# Reading an antibody Fv interface with an ArsR family regulator, substitution by substitution

The starting design is an antibody Fv modelled against an ArsR family transcriptional regulator from Salipiger.

Target sequence: MSYAEELREHARIAILRLLDDAPRYTSNVSMMTDLLRAYGIGYTRDQVTGEVHWLREQGLVTTEDHVGFLVVTATVRGLEVAQGVITYPGVQRPRPRG

Starting Fv: VH: EVQLQESGPGLVKPSETLSLTCTVSGDSINNNLWNWIRQPPGRALEWMGYIFSSRLTNYSLSLRSRITISRDTSKNQYSLRLSSVTAADTAMYYCALTNVLLKIFSYWGQGTTVTVSS VL: DIVLTQSPSSLSASVGDRVTITCRASESLLDGGNELLHWFQQKPGKAPKLLIYLASTLESGVPSRFSGSGSGTDFTLTISSLQPEDFATYYCQQHVSFPYTFGQGTKLEIK

Predicted structure:
């Protein structure tokens, strides 16, 4: 697995964990970009958007445009991946937490 | 409706630790960043930091070495600790919640004054 | 850090006047399709109260005499016909990236 693939897999699990911690499992790309920096993930807004769309294509999140924000909600499968109940190819296992 | 109330000592001695608690009541479904903001007398508001969940904090760079924000979900409270205070830390201290959907400070406490003095 | 500079720092005006306050940011506040610039009113001894969010959207319960405009780095708060309760200090605030910063404030005084 390449370094680039490892970074994307890490960002994907970080996004799912943020959604798991969010009210109604919902956030938006602008907020998630800020929160990921606190995890030490310095992705641009466009990079976060790209990973959100990948996750959507896998059925791990849904997306909606709301007043110009790209709103993201974790699906049941997305939450199961975030919580470590299942593993998913292309998403890093959720350990360590934090 | 969401309500926030700051509490804690109004007077702190220099070099000691300032400690405040914010109690959150009401339904805060769309608000998941729990902030501390302060305002020195006659000066601008200054964002100090936030907590998102019990594990994720973010602090202003100028305060990072002295500040800790923590959350007690069982009491629906979060706290501020600011160590090694000086007179420059005299201010009105506010707790505030960020609306996760719109990135705005939607709810504010009434504020509590902390004076750093001998 | 994003610096927000308000102008003027203070002004005196009469009831019924049209008032304009500006906020200039050191870098663009555009994030996706939104300008993450907000306006707050603060009266002495009180917490800031949200007036305008996303540059131009009026908060619920705020009188329509308040309006906001602007984009990028230049933003304006306008009060079309000043009322006695509008005498306060006004702050712009950015939520693009941490540290989230405020303008230095504009004190609006009667007369």
């Amino acid at each position: 697995m390449s370094y680039a693939e490892e970074l994307r897999e890490h960002a994907r699990i970080a996004i799912l964990r943020l959604l798991d911690d969010a009210p109604r499992y919902t956030s938006n790309v602008s907020m998630m970009t800020d929160l990921l920096r606190a995890y030490g993930i310095g992705y641009t807004r466009d990079q976060v958007t790209g990973e959100v769309h990948w996750l959507r294509e896998q059925g791990l999140v849904t997306t909606e445009d709301h007043v110009g924000f790209l709103v993201v909600t974790a699906t049941v499968r997305g939450l199961e991946v975030a919580q470590g109940v299942i593993t998913y190819p292309g998403v890093q296992r959720p350990r360590p937490r934090g | 409706e969401v309500q926030l109330q700051e509490s804690g000592p109004g007077l702190v001695k220099p070099s000691e630790t300032l400690s405040l608690t914010c109690t959150v009541s009401g339904d805060s479904i769309n608000n998941n960043l729990w902030n501390w903001i302060r305002q020195p007398p006659g000066r601008a508001l200054e964002w100090m930091g936030y907590i998102f969940s019990s594990r994720l904090t973010n602090y202003s760079l100028s305060l990072r070495s002295r500040i800790t924000i923590s959350r007690d979900t069982s009491k629906n409270q979060y706290s501020l600790r600011l160590s090694s205070v000086t007179a420059a830390d005299t201010a009105m201290y506010y707790c505030a919640l960020t609306n996760v959907l719109l990135k705005i400070f939607s709810y504010w406490g009434q504020g509590t004054t902390v004076t750093v003095s001998s | 850090d994003i610096v927000l500079t308000q102008s003027p720092s203070s002004l005196s005006a009469s009831v019924g006047d049209r008032v304009t306050i500006t906020c200039r940011a050191s870098e663009s506040l555009l994030d996706g399709g939104n300008e993450l610039l907000h306006w707050f009113q603060q009266k002495p001894g009180k917490a800031p109260k949200l007036l305008i969010y996303l540059a131009s959207t009026l908060e619920s319960g705020v009188p329509s005499r308040f309006s906001g405009s602007g984009s990028g780095t230049d933003f304006t708060l306008t009060i079309s016909s000043l009322q006695p309760e509008d005498f306060a200090t006004y702050y712009c605030q950015q939520h693009v990236s941490f540290p989230y910063t405020f303008g230095q404030g504009t004190k609006l005084e009667i007369k």

The structures are computed, and every binding outcome is a prediction from a modelled interface, not a measurement. Numbering runs sequentially along each chain rather than following an antibody scheme.

Heavy CDR-H1 lies against the target's Pro23 and Arg24, while heavy Phe52 in CDR-H2 rests on Leu18, Asp21, Ala22 and Leu35. The CDR-H3 backbone hydrogen bonds to target Asn28, and heavy Lys103 forms a salt bridge with Asp34. The light chain reaches Ser30, Asp34, Arg37, Arg45 and Phe69. This design is the first baseline.

## 1. Light D31N and light S97G

Light Asp31, in CDR-L1, hydrogen bonds to target Ser30 and pairs with Arg45. Light Ser97, in CDR-L3, only grazes Asp34 and Arg37. Scored against the target, this variant shows a large predicted loss in affinity.

No reliable pose emerges. Asparagine lacks the charge that complements Arg45, and glycine may loosen its loop, but the effects cannot be separated.

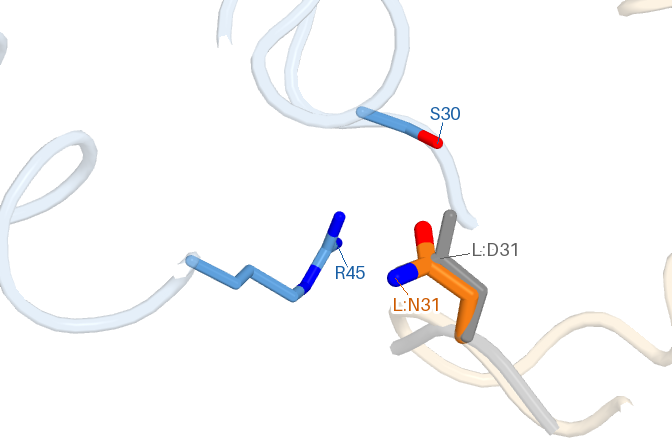
Light D31N, laid onto the earlier pose beside target Ser30 and Arg45, with the old side chain gray, the new one orange and target residues blue. In every panel, a dashed line is a polar contact in that particular model; the text follows the consensus of the predictions, so the two can differ.

## 2. Heavy R55G and heavy K103R

Heavy Arg55, in CDR-H2, sits near the like charges of target Arg17 and Arg97. Heavy Lys103, in CDR-H3, hydrogen bonds to Ser30, lies against Met31 and pairs with Asp34. What these substitutions do to predicted binding is weaken it sharply.

The model cannot place this variant confidently. A more flexible CDR-H2 or a bulkier cation at Asp34 could be responsible.

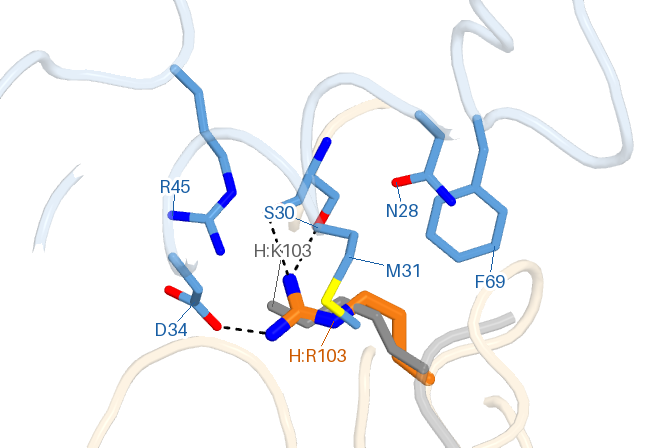
Heavy K103R near target Ser30, Met31 and Asp34.

## 3. Heavy N31R

Heavy Asn31, in CDR-H1, has no lasting contact with the target. Introducing N31R raises predicted affinity, and the variant becomes the baseline.

The arginine hydrogen bonds to the backbone of target Asp20 and lies along Asp21, Ala22, Pro23 and Tyr25. Heavy Leu101 also picks up Ser27. A long side chain with a hydrogen-bonding tip probably suits this acidic helix end and the adjoining loop, which asparagine scarcely reaches.

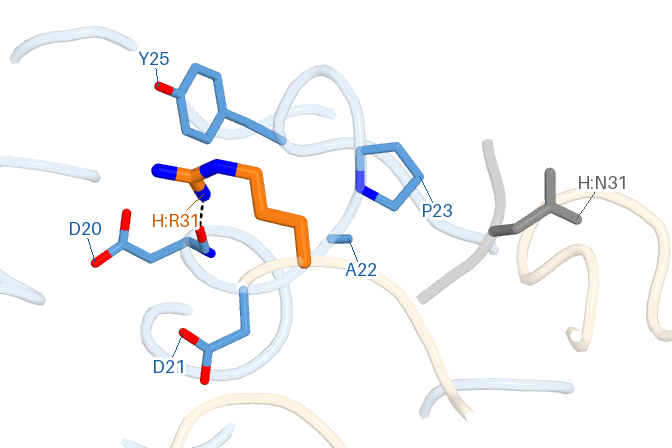
Heavy N31R with target Asp20 through Pro23 and Tyr25, the old binder laid onto the new pose.

## 4. Heavy N32Y

Next door, heavy Asn32 rests on target Pro23. Variant N32Y comes out with a predicted loss in affinity.

Tyrosine touches the same proline and adds no partner, while light Asn34 loses a hydrogen bond to the Gly68 backbone. The larger ring may nudge the whole Fv.

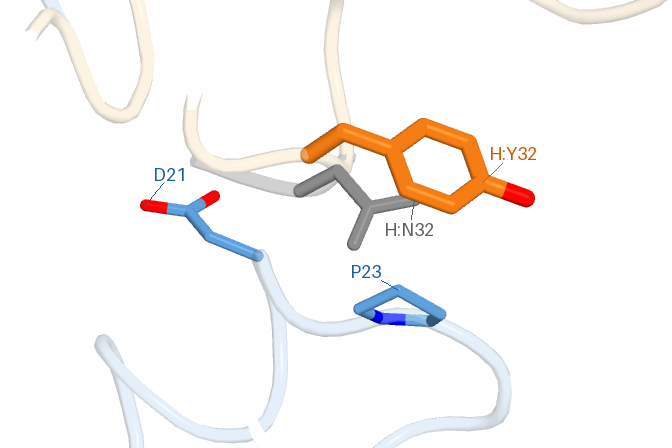
Heavy N32Y beside target Asp21 and Pro23.

## 5. Heavy L56S and light D31F

Heavy Leu56, in CDR-H2, covers target Ala38 and Tyr39, and light Asp31 engages Ser30 and Arg45. Together, the substitutions greatly weaken predicted binding.

There is no dependable pose to inspect. Serine offers little hydrophobic surface and phenylalanine cannot form a salt bridge, so either could contribute.

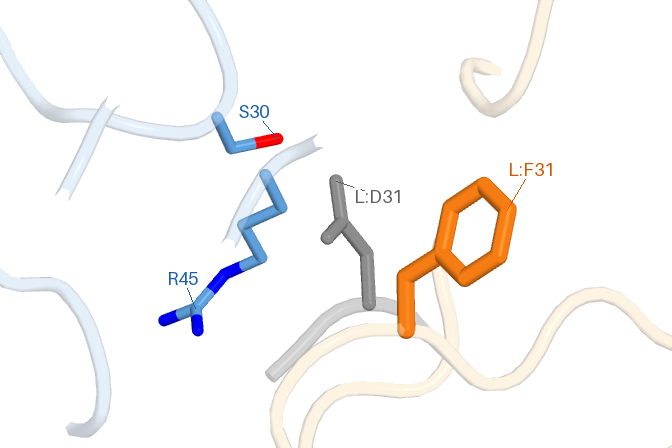
Light D31F laid onto the earlier pose, with target Ser30 and Arg45.

## 6. Heavy R31L and light D31N

Heavy Arg31 spans target Asp20 through Pro23 and reaches Tyr25, while light Asp31 holds Ser30 and Arg45. Introducing this pair lowers predicted affinity steeply.

Leucine finds no stable contact. Asparagine keeps the Ser30 hydrogen bond but loses the salt bridge. Some packing shifts, including heavy Leu101 moving to Val71, but this apparently cannot offset weakening both chains' hold.

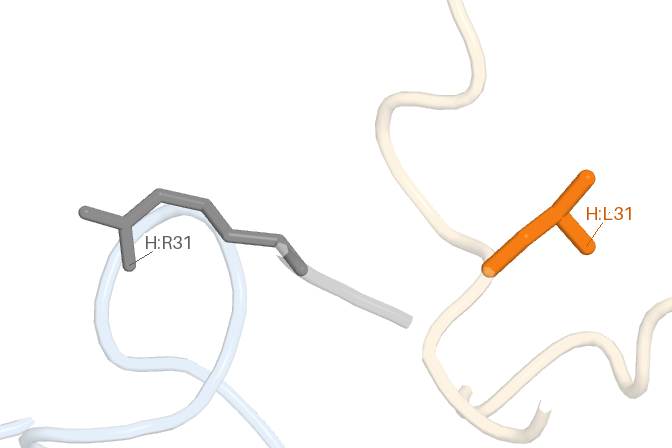
Heavy R31L, with the old binder laid onto the new pose and no target residue near enough to draw.

## 7. Heavy S53W and light Y100F

Heavy Ser53, in CDR-H2, hydrogen bonds to target Asp21, and light Tyr100, in CDR-L3, does the same with Asp34. The variant shows a large predicted loss in affinity.

Its placement is uncertain. Both substitutions remove a hydroxyl facing a carboxylate, and tryptophan may also be too bulky beside Asp21.

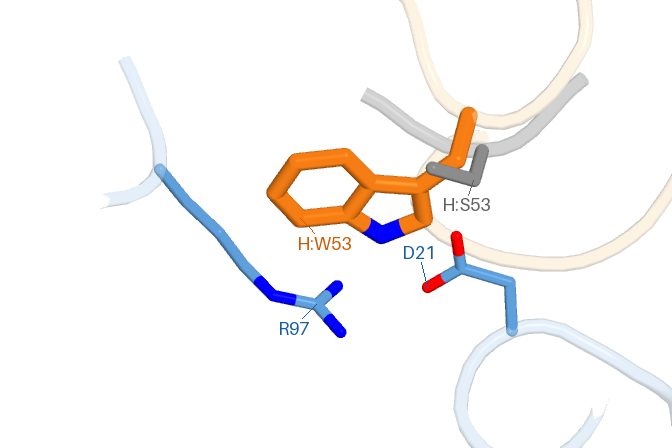
Heavy S53W near target Asp21 and Arg97.

## 8. Heavy R55S

Heavy Arg55 lies close to target Arg17, another positive charge. What R55S does to predicted binding is leave it about as is, so the baseline stays.

Serine makes no persistent contact. Any repulsion it relieves seems minor, and this baseline apparently does not depend on the arginine.

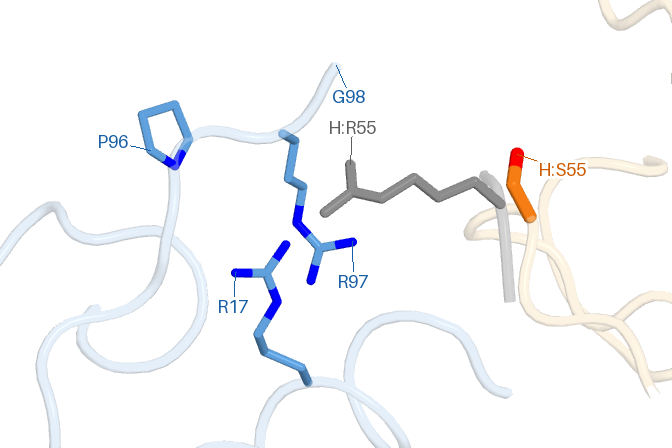
Heavy R55S with target Arg17, Pro96, Arg97 and Gly98.

## 9. Light D31Q

Here light Asp31, the partner of target Ser30 and Arg45, changes alone. Introducing D31Q lowers predicted affinity.

Glutamine still hydrogen bonds to Ser30, but the salt bridge disappears, and heavy Leu101 trades Thr26 for Val71. This suggests that polarity is not enough and the negative charge matters.

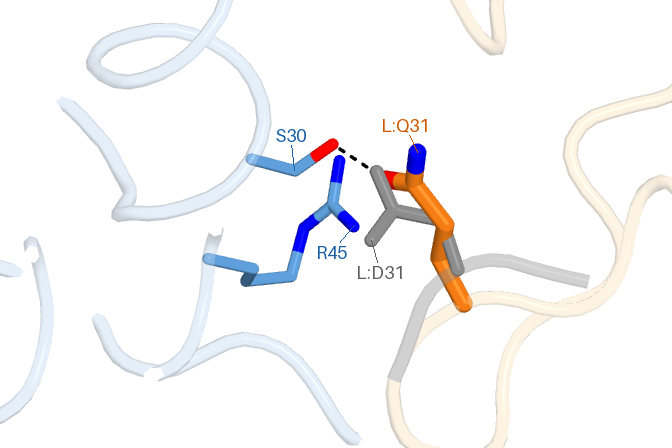
Light D31Q with target Ser30 and Arg45.

## 10. Light D31L

The same aspartate, facing Ser30 and Arg45, now becomes hydrophobic. Variant D31L shows a predicted loss in affinity.

Leucine leans on Arg45 but makes neither polar interaction. Heavy Arg31 gains a hydrogen bond to Tyr25, while contacts with Gly68 and Phe69 thin out. As with glutamine, the missing charge is the likely cost.

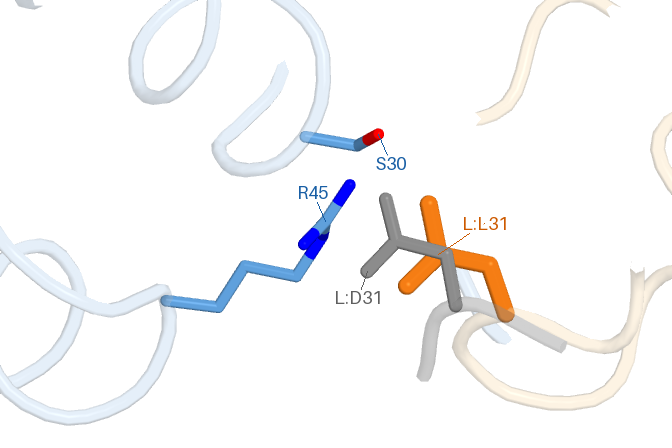
Light D31L with target Ser30 and Arg45.

## 11. Heavy N30D and heavy R31N

Heavy Asn30 just brushes target Asp21, while heavy Arg31 bonds to the Asp20 backbone and covers the following loop. The pair's predicted effect is to weaken binding.

Asp30 remains marginal, Asn31 touches only Pro23, and heavy Asn32 loses that proline. The reversion fits trial 3, though an added acid near Asp21 could also hurt.

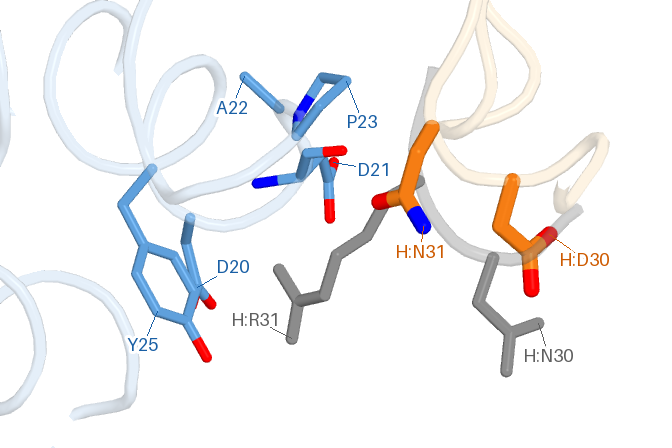
Heavy R31N and N30D beside target Asp20 through Pro23 and Tyr25.

## 12. Heavy R31Q and light L54F

Heavy Arg31 lies along the target's Asp20 to Tyr25 stretch, and light Leu54, in CDR-L2, rests on Phe69. Introducing both substitutions lowers predicted affinity.

Glutamine hardly reaches Pro23. Phenylalanine adds Val67, but heavy Leu102 loses Phe69 and light Asn34 loses Gly68. Losing arginine's reach plausibly matters, as might crowding by the new ring.

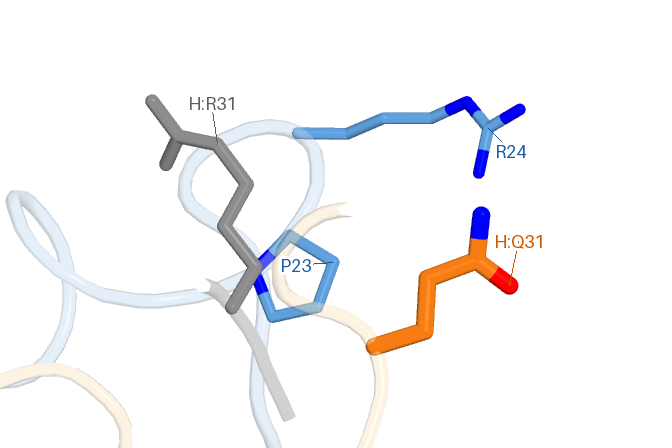
Heavy R31Q near target Pro23 and Arg24, the old binder laid onto the new pose.

## 13. Heavy F52L and heavy V100L

Heavy Phe52 contacts target Leu18, Asp21 and Leu35. Heavy Val100, in CDR-H3, touches Pro23 and Met31, with backbone hydrogen bonds to Ser27 and Asn28. The variant shows essentially no predicted change in affinity and is not carried forward.

Leu52 retains only Asp21. Leu100 keeps the backbone bonds and swaps Pro23 for Ala22, while heavy Arg31 gains a bond to Tyr25. Gains and losses may cancel.

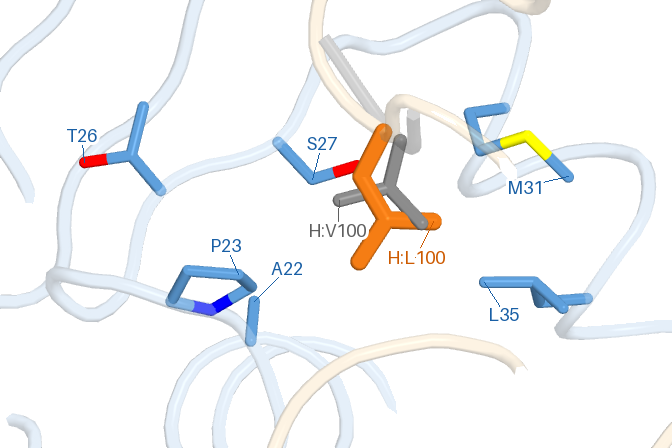
Heavy V100L among target Ala22, Pro23, Ser27 and Met31.

## 14. Light L54N and light Y100W

Light Leu54 sits on target Phe69, and light Tyr100 hydrogen bonds to Asp34. These substitutions leave predicted binding about where it was, and the baseline stands.

Asparagine only skims Phe69, and tryptophan gives up the hydrogen bond to lie against Met31. The new packing may compensate, or the lost contacts may be worth little.

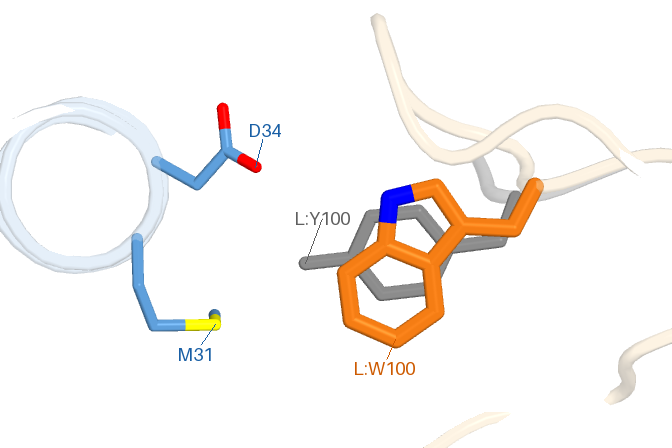
Light Y100W with target Met31 and Asp34.

## 15. Heavy S54R and heavy N58D

In CDR-H2, heavy Ser54 has no regular target partner, and heavy Asn58 touches Ala38. Introducing the pair raises predicted affinity, making this the new baseline.

Arg54 forms a salt bridge with target Asp21, while Asp58 has no steady contact. Heavy Phe52 gains Ala22 as heavy Arg31 lets it go. The new charge pair is an attractive explanation, but neither substitution is tested alone.

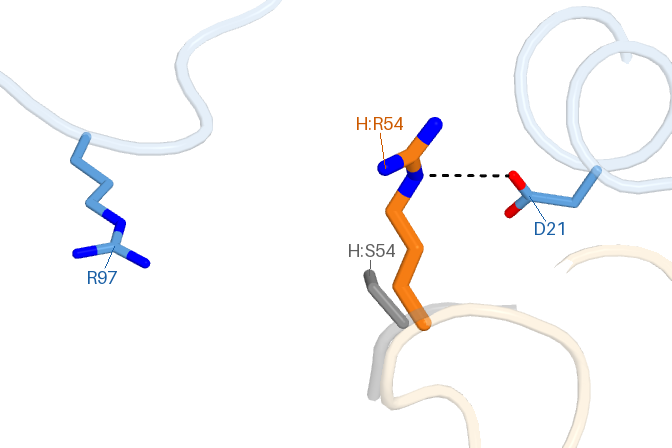
Heavy S54R near target Asp21 and Arg97.

## 16. Heavy R31N and heavy K103R

Heavy Arg31 contacts target Asp20, Asp21 and Tyr25, while heavy Lys103 engages Ser30, Met31 and Asp34, close to Arg45. The variant shows a large predicted loss in affinity.

Asn31 only grazes Asp21. Arg103 reproduces the lysine's contacts, although heavy Leu33 loses Met31 and heavy Val100 loses its backbone bond to Ser27. The reversion probably contributes, but the contacts do not fully explain so large a drop.

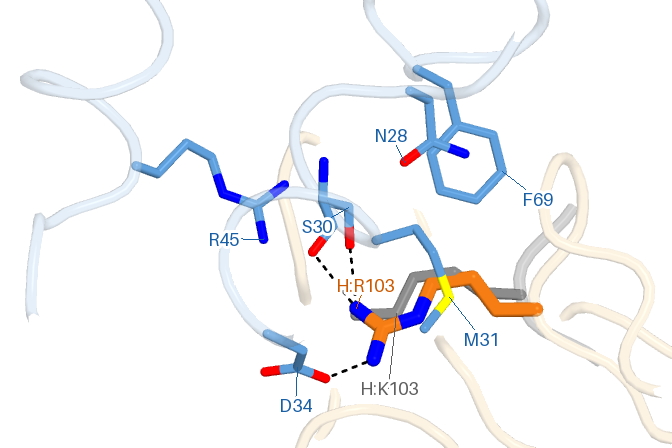
Heavy K103R with target Ser30, Met31, Asp34 and Arg45.

## 17. Heavy S53G and heavy V100I

Heavy Ser53 hydrogen bonds to target Asp21. Heavy Val100 touches Met31, and its backbone bonds to Ser27 and Asn28. What this pair does to predicted binding is strengthen it, and both substitutions are kept.

Glycine gives up the serine's bond, but heavy Asn32 and Arg54 gain backbone hydrogen bonds with Asp21. Isoleucine contacts Ala22, Pro23, Ser27 and Met31, keeping the Asn28 bond but not the one to Ser27. Glycine may let the loops settle closer while isoleucine fills more space, though their shares are unknown.

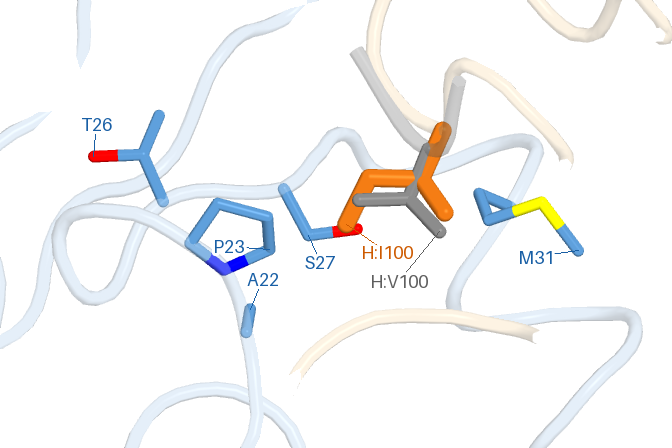
Heavy V100I among target Ala22, Pro23, Ser27 and Met31.

## What this target wants from a binder

The best design is that of trial 17, carrying heavy N31R, S53G, S54R, N58D and V100I. Its interface is modelled confidently, and it is predicted to bind far better than the start.

Final Fv: VH: EVQLQESGPGLVKPSETLSLTCTVSGDSINRNLWNWIRQPPGRALEWMGYIFGRRLTDYSLSLRSRITISRDTSKNQYSLRLSSVTAADTAMYYCALTNILLKIFSYWGQGTTVTVSS VL: DIVLTQSPSSLSASVGDRVTITCRASESLLDGGNELLHWFQQKPGKAPKLLIYLASTLESGVPSRFSGSGSGTDFTLTISSLQPEDFATYYCQQHVSFPYTFGQGTKLEIK

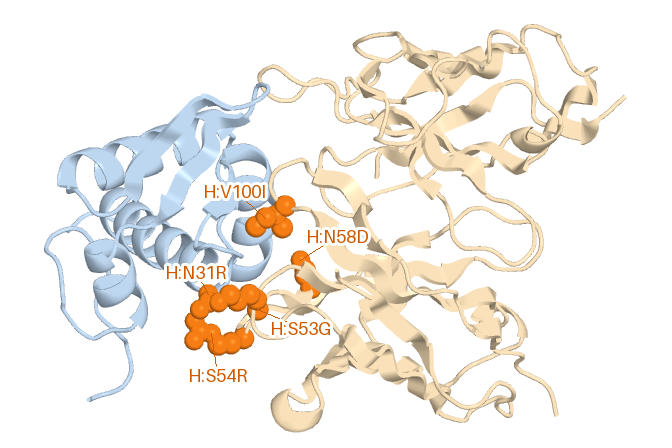
The final complex, with the target pale blue, the binder pale orange and side chains that differ from the start as orange spheres.

The predictions favor long, positive side chains around target Asp20 and Asp21. Arginine at heavy 31 has the clearest support, since it helps on its own. Heavy Arg54 pairs with both acids in the final model, as does Arg55, although Arg55 appears dispensable in an earlier baseline. They also favor aspartate at light 31, opposite Arg45, and keeping heavy Lys103 at Ser30 and Asp34.

Between those charged sites, the favored design uses hydrophobic packing: heavy Ile100 against Ala22, Pro23 and Met31, Phe52 against Leu18 and Leu35, and Leu56 against Ala38 and Tyr39. The CDR-H3 backbone holds Asn28, and glycine at heavy 53 may provide room. Light 54 and 100 appear more forgiving, at least when changed together.

The predictions argue against neutralizing light 31, shortening heavy 31 or putting tyrosine at heavy 32. Tryptophan at heavy 53, serine at heavy 56 and arginine at heavy 103 also warrant caution, though each is seen only alongside another substitution.